# An antibody interface on a nucleotidyl transferase domain protein

Our target is a polymerase nucleotidyl transferase domain-containing protein from Candidatus Yanofskybacteria. The site lies toward the end of this sequence, where helices and loops present aromatic and charged side chains.

Target: MKKKTKKKNAVRRVKTRSTSERFVLNPNYEFYNELRSLVLKASPAEKDKLIKRISNLGRIRLAIISGIFLSTGDDNSGNGNSVADLFIVGDDINRKRLRTFLASLEAEVGREVRFSLMDKEEFEYRFGMFDRFVRVMLENPHEKIINRLGI

Starting antibody Fv: VH: QVQLVQSGAEVKETGESLNISCKVSGNSSTNRWISWVRQMPGNGLEWMGRINLRFGYTNYRPSFQGHVTISADKSTSTAYLQWRSLKASDTAMYYCARPGEADPDDDYTPNSLAIWGQGTMVTVSS VL: EIVMTQSPLTLPVTPGAPASISCRSSQSLLFPNGGTVLDWYLQKPGQSPQLLIYLASNGFSGVPDRFSGSGSGTDFTLKISRVEAEDVGVYYCMQSLRRFDFGQGTRLEIK

In silico complex, binder last:
């Protein structure tokens, strides 16, 4: 009866751009996914930089990485049922900073990042009603890189 | 079949601490929310706050934040409502309540409070 | 917090007659891409509250068909087609969109 939500497509695509002398991973490189995954996992400094970039978007309550950020370079076969790569709960989000951040992140990663955003009120409602998206994000392999909710 | 069993009635004096409990019994562990609801003598229902027994996450009605503490023991599936220092105005019936069982195949389960405890009467004398 | 206002606060009814209870919220209770998150509860004398209606119009398991809910947005109605003696008690609406807020209650009495 009250069986479904309509909100499943929070993933956004952002165009890749190159405007500087920075090196970007070649997405056609034979082991691209494996190399990219290893860089993220093997670099605590890169994770700390990601946390700081996310924190600058607004009042961040929760930030979860999953999917491509936790896989060993496979296109999600290692994480099975992941529904998003980056999930953020936050308020007063600066939309311009968010667009810039996502475009930059996708360029650095070399592929689409499945992204979802909720404010704290929407999260509390969906978390309370055992919403499938929230439930699956918390049940499947994930890492809480910012956790001000204490979950 | 899930039931909520609350601790017995309490008679206390102003300034004393108190901890009342709500134990979940039955075969469900999927949807782990427990809410506390106050009913002062002759008055209506007031939601106080809730806890998720799986995650330990709590919300409070702002008017109750800092005045009571909601906690849990995950190993015994028990939620607690605690006061550090009782006031005469804390005299009330206290219910715990929770949503119905979640079906993993559903997109969500309503927050509706389908299951209620029997209530715990707390009387605080000056 | 969402203010929930019920009317009337006391409702005397002749046995077998219909009854209607109004509930108004200070904000819309429509969840985007979802239902209207308004519940009705009955507290019979000396008992714990029990759920009657969820998502504005859905009867909970075991609730007689004479109970029905309707409404949208901010205005909601609980109807009892034929009041019986066992229906005596206090009726509460509750919103569950932003945590929980109860209405003041409506005490249904048999004349």
């Amino acid at each position: 009866m009250k069986k479904k939500t309509k909100k499943k497509n929070a993933v956004r695509r952002v165009k890749t751009r190159s405007t500087s002398e920075r090196f970007v991973l070649n997405p056609n490189y034979e082991f691209y996914n494996e190399l990219r995954s290893l860089v993220l996992k093997a670099s605590p400094a890169e994770k700390d930089k990601l946390i700081k970039r996310i924190s600058n978007l607004g009042r961040i309550r929760l930030a979860i990485i999953s999917g491509i950020f936790l896989s060993t370079g496979d296109d999600n076969s290692g994480n099975g049922n992941s529904v998003a790569d980056l999930f953020i709960v936050g308020d007063d989000i600066n939309r311009k900073r968010l667009r810039t951040f996502l475009a930059s992140l996708e360029a650095e990663v070399g592929r689409e990042v499945r992204f979802s955003l909720m404010d704290k009120e929407e999260f509390e409602y969906r978390f309370g009603m055992f919403d499938r998206f929230v439930r699956v994000m918390l049940e499947n392999p994930h890492e809480k890189i910012i956790n001000r909710l204490g979950i | 079949q899930v039931q909520l069993v609350q601790s017995g009635a309490e008679v206390k004096e102003t300034g004393e601490s108190l901890n009342i409990s709500c134990k979940v019994s039955g075969n469900s562990s999927t949807n782990r929310w427990i809410s506390w609801v106050r009913q002062m003598p002759g008055n209506g229902l007031e939601w106080m706050g809730r806890i998720n027994l799986r995650f330990g996450y709590t919300n409070y009605r702002p008017s109750f934040q800092g005045h009571v503490t909601i906690s849990a023991d995950k190993s015994t599936s028990t939620a607690y409502l605690q006061w550090r220092s009782l006031k005469a105005s804390d005299t009330a019936m206290y219910y715990c309540a929770r949503p119905g069982e979640a079906d993993p195949d559903d997109d969500y389960t309503p927050n509706s409070l389908a299951i209620w405890g029997q209530g715990t009467m707390v009387t605080v004398s000056s | 917090e969402i203010v929930m206002t019920q009317s009337p606060l006391t409702l005397p009814v002749t046995p077998g007659a219909p009854a209607s209870i109004s509930c108004r919220s200070s904000q819309s209770l429509l969840f985007p891409n979802g239902g209207t998150v308004l519940d009705w509860y009955l507290q019979k004398p000396g008992q714990s509250p029990q759920l009657l209606i969820y998502l504005a119009s859905n009867g909970f398991s075991g609730v007689p068909d004479r109970f029905s809910g309707s409404g949208s947005g901010t205005d909601f109605t609980l109807k009892i087609s034929r009041v019986e003696a066992e229906d005596v008690g206090v009726y509460y609406c509750m919103q569950s969109l932003r945590r929980f807020d109860f209405g003041q209650g409506t005490r249904l009495e048999i004349k």

Numbering runs sequentially along each chain rather than by an antibody convention. Every structure and every change in binding here is computed, not measured.

## Around the site

We begin with heavy-chain D107->P. The aspartate holds target R132 through a salt bridge and a hydrogen bond between backbones. Predicted affinity declines steeply from the starting antibody, our first working design. No reliable pose emerges, plausibly because proline lacks both the charge and a backbone NH.

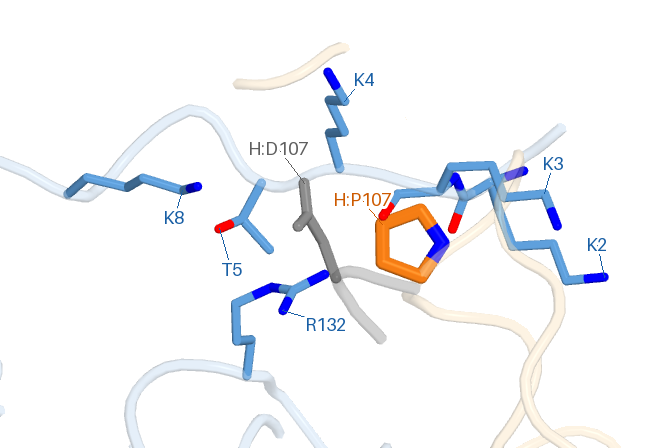
Heavy-chain D107->P is overlaid on the earlier pose, old side chain gray, new one orange, and target residues, including R132, blue. Dashes in these pictures mark polar contacts in a single prediction; the description keeps to bonds found in a majority of the models.

Next we pair heavy-chain F55->L with light-chain F31->S. The first ring rests against target F127, L138 and I151, the second against target Y125. Here is the call: predicted binding is sharply down. The mutant cannot be placed with confidence. Lost aromatic packing may be responsible, on either chain.

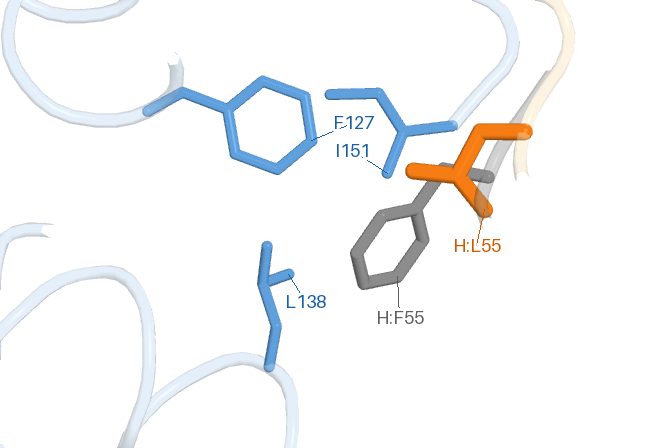
Heavy-chain F55->L appears with target F127, L138 and I151.

Light-chain P32->K replaces a proline with no consistent target contact. Computationally, this mutant binds comparably to the working design, so we keep proline. The lysine forms a salt bridge with target E122, perhaps only repaying the cost of shedding water.

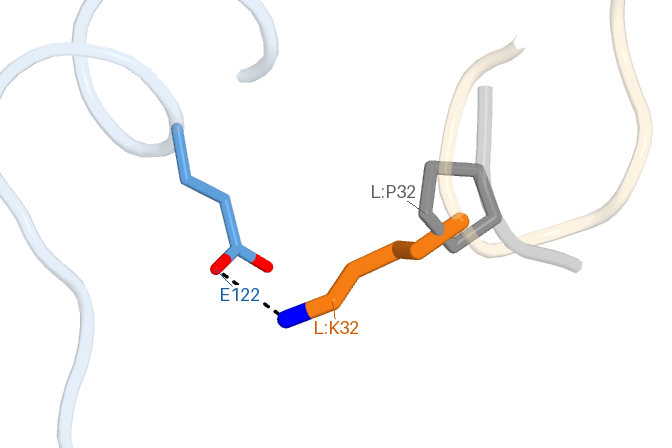
Light-chain P32->K is shown beside target E122.

## The heavy-chain loops and charged contacts

Now take heavy-chain D105->Y in CDR-H3, where the aspartate's backbone hydrogen-bonds to target R132. The takeaway: predicted binding deteriorates. The pose is uncertain, but since the original contact uses backbone, aspartate may help by shaping the loop.

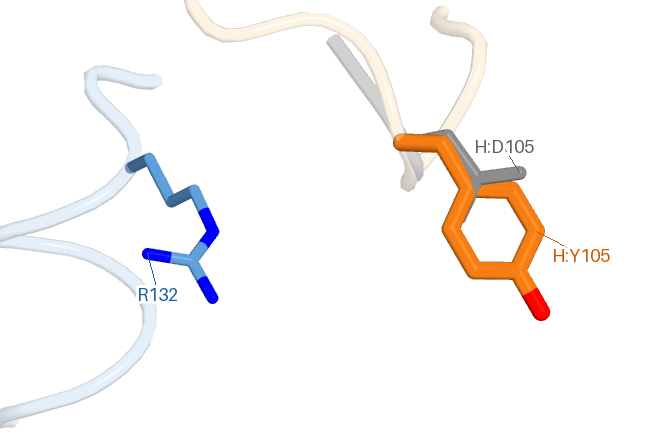
Heavy-chain D105->Y appears with target R132.

Next door, heavy-chain D106->T changes a residue whose backbone hydrogen-bonds to target R135. Modelled affinity falls far below the working design's. We get no dependable pose; possibly the loop needs the negative charge, or accommodates threonine's branching poorly.

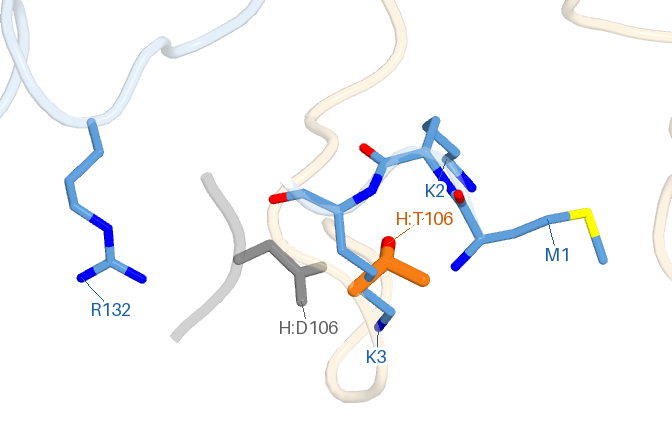
Heavy-chain D106->T is overlaid on the earlier pose with target M1, K2, K3 and R132.

Heavy-chain R54->V and light-chain R98->Q replace arginines that form salt bridges with target E139 and E121, respectively. Our call is that expected binding is far down. No convincing arrangement appears, suggesting that at least one charge pair matters.

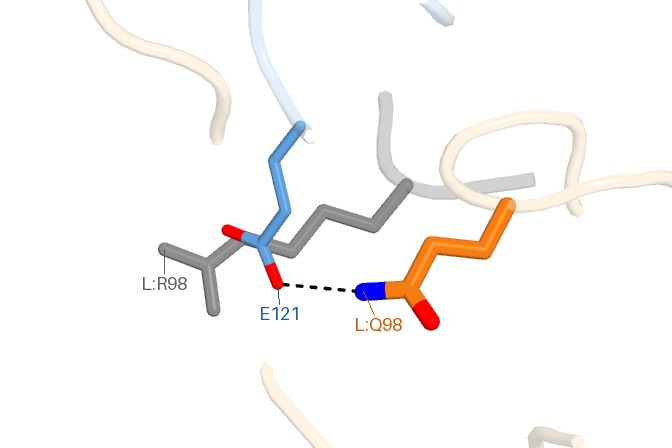
Light-chain R98->Q is drawn with target E121.

In CDR-H2, heavy-chain Y57->P replaces a tyrosine that hydrogen-bonds to target E124 and lies against F127, L149 and I151. Computationally, binding compares very unfavorably with the working design. The pose is unresolved. Proline offers neither aromatic ring nor hydroxyl, and may also distort the backbone.

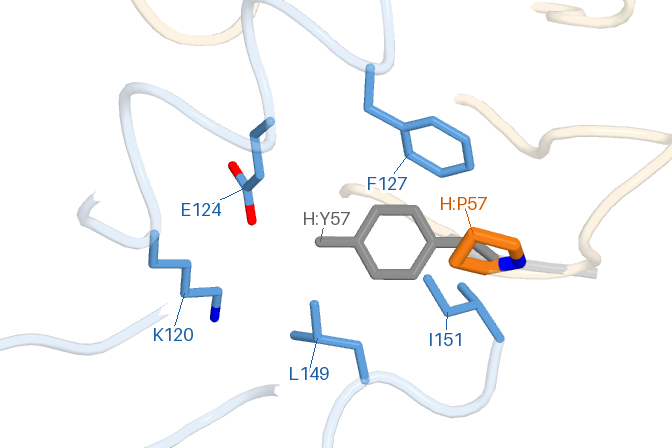
Heavy-chain Y57->P is overlaid on the earlier pose with target E124, F127, L149 and I151.

Heavy-chain T109->G removes the side chain from a residue bonded backbone to backbone with target M129. Here's the takeaway: modelled binding deteriorates badly, leaving no trustworthy pose. Glycine could make that hydrogen bond, so excess flexibility is a likely cause. Our working design is still the starting antibody.

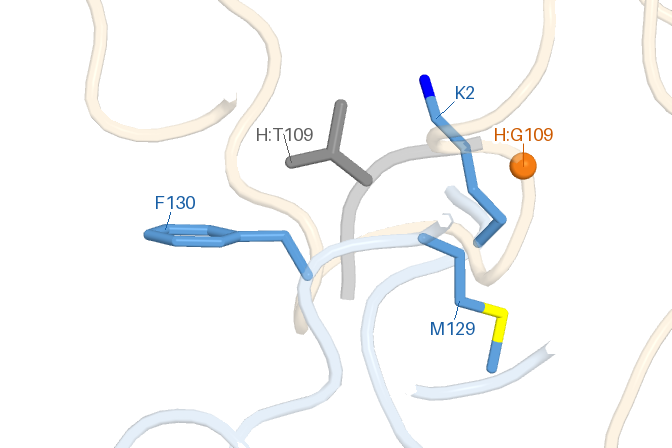
Heavy-chain T109->G is overlaid on the earlier pose with target M129 and F130.

## Along the target helix, from E122 to M129

Turn to light-chain F31->H in CDR-L1, where phenylalanine leans on target Y125. Predicted affinity improves, and we carry this forward. Histidine keeps that contact and adds a hydrogen bond to target E122. A compact polar ring seems to suit an aromatic and an acidic neighbor at once.

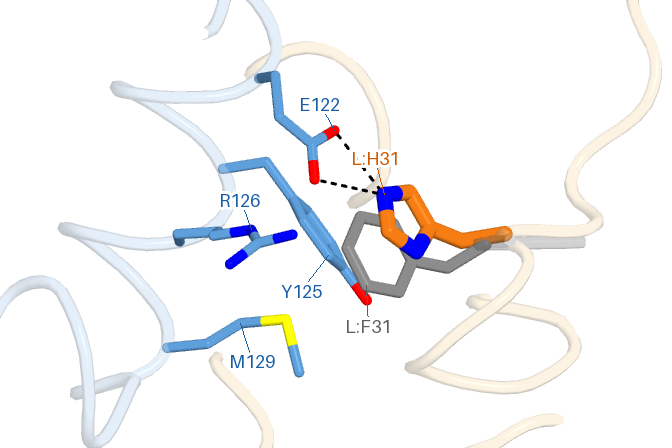
Light-chain F31->H appears with target E122, Y125, R126 and M129.

We now combine heavy-chain F55->Y with light-chain P32->K. The phenylalanine currently touches target F127 and L138; the proline has no regular partner. The call: predicted binding is up, and both stay.

Tyrosine also reaches target I151, lysine grazes target E122, and heavy-chain R54 settles against target E139. Fuller packing may help, but neither substitution is tested alone in this background.

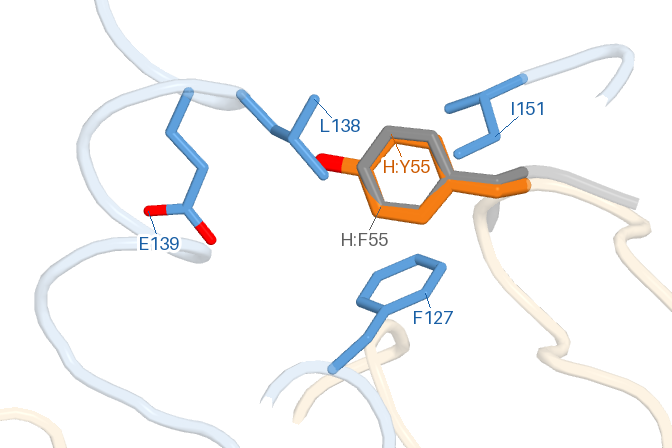
Heavy-chain F55->Y is shown among target F127, L138, E139 and I151.

Consider heavy-chain Y108->T with light-chain H31->Y. The old tyrosine contacts target M129, while histidine touches target Y125 and hydrogen-bonds to E122. Computationally, this mutant binds far less favorably than the working design.

Threonine touches target M129 and D131, but light-chain Y31 keeps only target Y125. Heavy-chain D105 also loses its bond to target R132. The missing hydrogen bonds may outweigh a new salt bridge from light-chain K32 to target E122, though we cannot apportion blame.

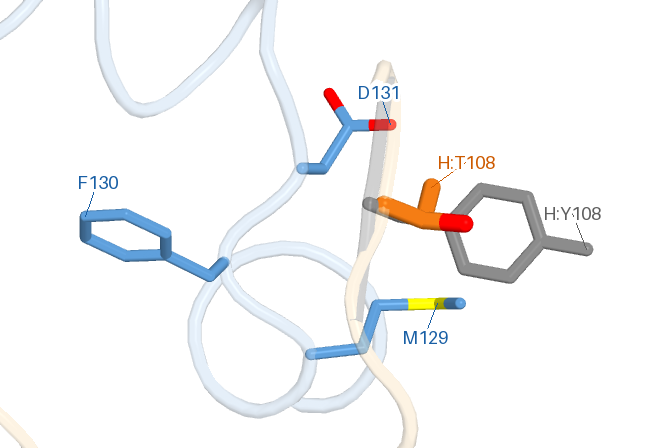
Heavy-chain Y108->T appears with target M129, F130 and D131.

Heavy-chain N111->L comes with light-chain G35->L. The asparagine touches target M129 and hydrogen-bonds to its backbone; glycine makes no lasting contact. The takeaway is that predicted binding holds steady, so neither is adopted. Heavy-chain L111 meets target Y125, G128 and M129, while light-chain L35 brushes target Y125 and M129. Added packing may offset the lost bond.

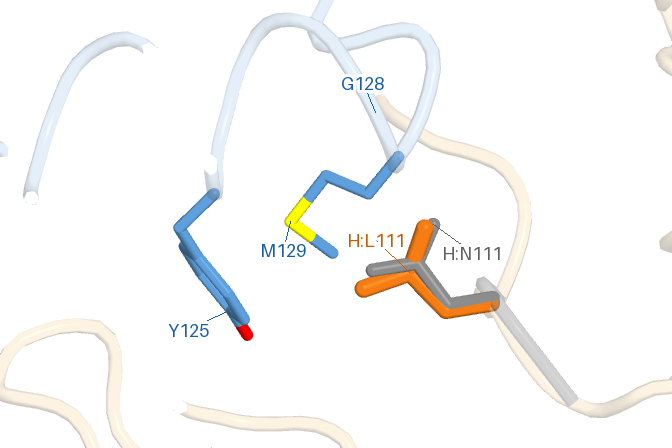
Heavy-chain N111->L appears with target Y125, G128 and M129, the old binder overlaid on the new pose.

Next come heavy-chain T109->N and light-chain V37->H. Threonine supplies that backbone bond to target M129, and valine touches target Y125. Modelled affinity improves on the working design, and we keep both.

Asparagine preserves the backbone bond. Histidine contacts target Y125 and M129, and both it and light-chain N33 hydrogen-bond to that tyrosine. Heavy-chain N111 loses its hydrogen bond, while light-chain R99 no longer sits near the similarly charged target K120. The new bonds plausibly help, but credit belongs to the pair.

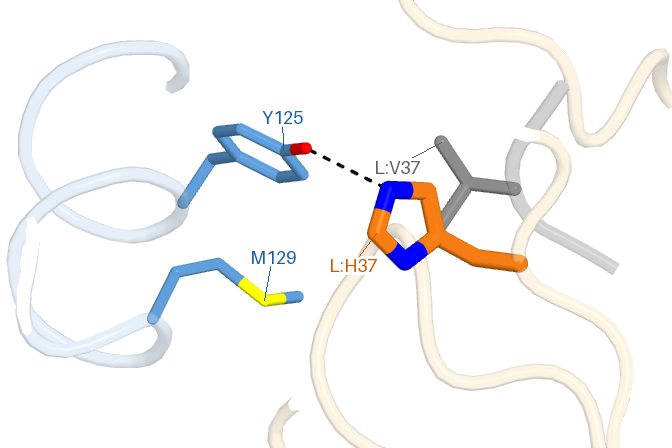
Light-chain V37->H is drawn with target Y125 and M129.

Light-chain G35->L returns alone, again replacing a glycine without a stable partner. Here is the call: expected binding is up, and leucine joins the working design. It only skims target Y125 and M129, while heavy-chain N109 gains contact with target F130. The benefit may be indirect and depend on its neighbors, since the earlier pairing was neutral.

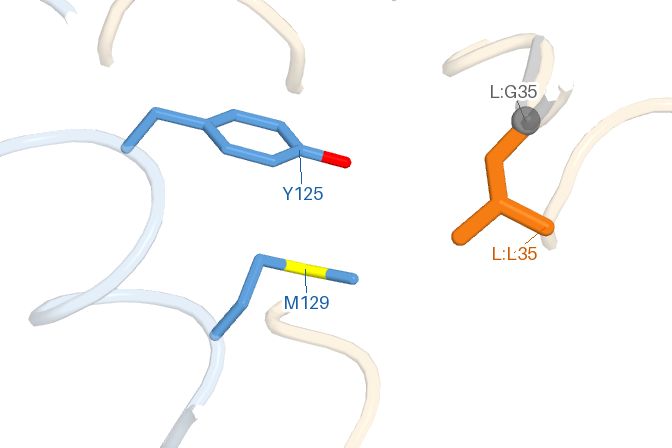
Light-chain G35->L appears beside target Y125 and M129.

## The target's F127 patch and acidic edge

Heavy-chain Y57->E and light-chain K32->E introduce two acids. The tyrosine bonds to target E124 and covers F127, L149 and I151; lysine lightly touches target E122. Predicted affinity shows a large decline.

Heavy-chain E57 scarcely reaches target L149 and I151, and light-chain E32 sits near target E122. Heavy-chain W33 loses its hydrogen bond, and both it and heavy-chain R54 lose some packing. Charge repulsion and poorer hydrophobic coverage could each contribute.

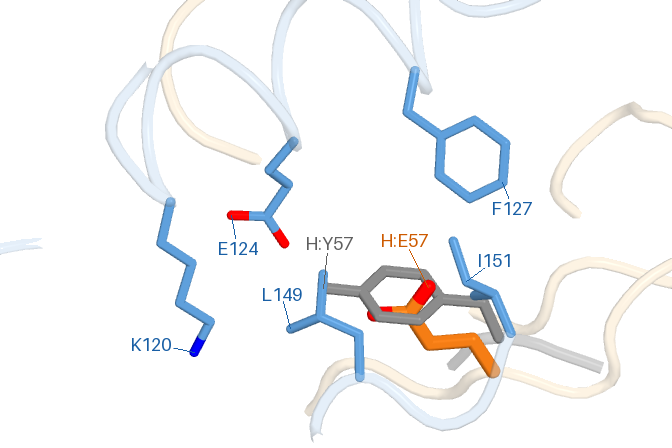
Heavy-chain Y57->E is shown with target K120, E124, F127, L149 and I151.

Now take W33->F and D106->E, both heavy-chain. Tryptophan lies against target F127 and G128, hydrogen-bonding to the former's backbone; aspartate's backbone bonds to target R135. Computationally, the mutant binds comparably to the working design, which stays unchanged.

Phenylalanine keeps the packing without the hydrogen bond, and glutamate keeps the backbone bond. Heavy-chain R32 and N52 pick up target F130 and F127, respectively, while heavy-chain R54 loses packing against target E139. Retaining a ring and an acid may be enough.

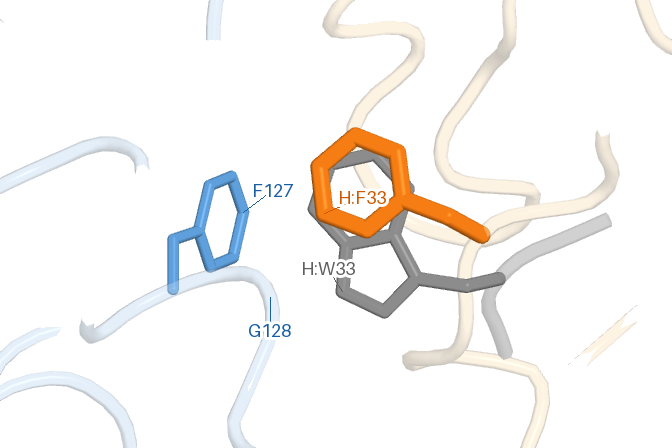
Heavy-chain W33->F appears with target F127 and G128.

Light-chain K32->Y replaces the lysine grazing target E122. Here's the takeaway: predicted binding deteriorates greatly, so lysine stays. The pose shifts, with tyrosine touching target R12 and bonding to it through the binder's backbone. Heavy-chain W33 leaves target F127 for Y125 and M129. The bulky ring may encourage a poorer docking arrangement.

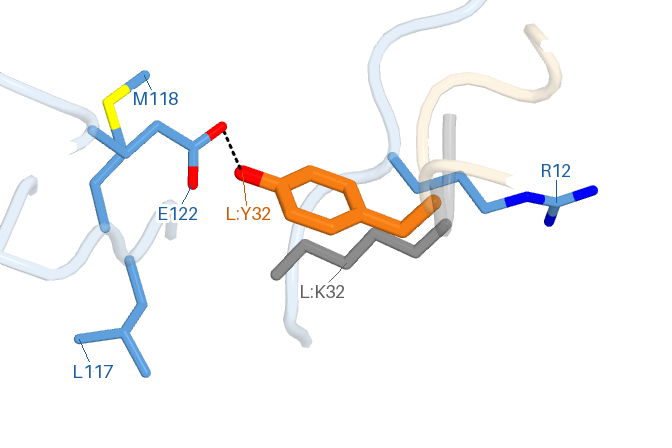
Light-chain K32->Y appears with target R12, L117, M118 and E122, the old binder overlaid on the new pose.

## The whole interface

The best design carries heavy-chain F55->Y and T109->N with light-chain F31->H, P32->K, G35->L and V37->H. Its interface is confidently modelled, and it is predicted to bind far better than the start.

Final Fv: VH: QVQLVQSGAEVKETGESLNISCKVSGNSSTNRWISWVRQMPGNGLEWMGRINLRYGYTNYRPSFQGHVTISADKSTSTAYLQWRSLKASDTAMYYCARPGEADPDDDYNPNSLAIWGQGTMVTVSS VL: EIVMTQSPLTLPVTPGAPASISCRSSQSLLHKNGLTHLDWYLQKPGQSPQLLIYLASNGFSGVPDRFSGSGSGTDFTLKISRVEAEDVGVYYCMQSLRRFDFGQGTRLEIK

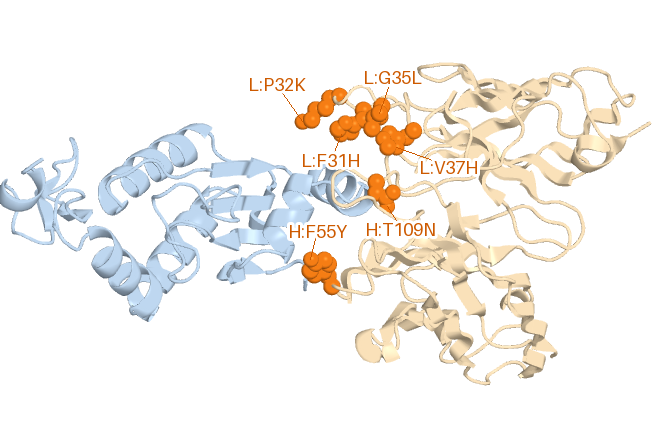
The final complex shows the target pale blue, the binder pale orange and the substituted side chains as orange spheres.

So what does this target want? Over its F127, L138, L149 and I151 patch, the predictions favor aromatic residues at heavy-chain 33, 55 and 57, with tyrosine at 57 also bonding to target E124. Around target E122 and Y125, they favor polar rings: histidine at light-chain 31 and, on paired evidence, 37, with leucine nearby at 35.

Along target M129 to R135, CDR-H3 works largely through its backbone, yet side chains matter. The predictions favor aspartate at heavy-chain 105 and 107, an acid at 106, and asparagine or threonine at 109. They also support keeping heavy-chain R54 and light-chain R98, tested only together, opposite target E139 and E121.

They argue against proline at heavy-chain 57 or 107, glycine at heavy-chain 109, tyrosine at light-chain 32, and adding acids at heavy-chain 57 and light-chain 32 together, beside the target's glutamates.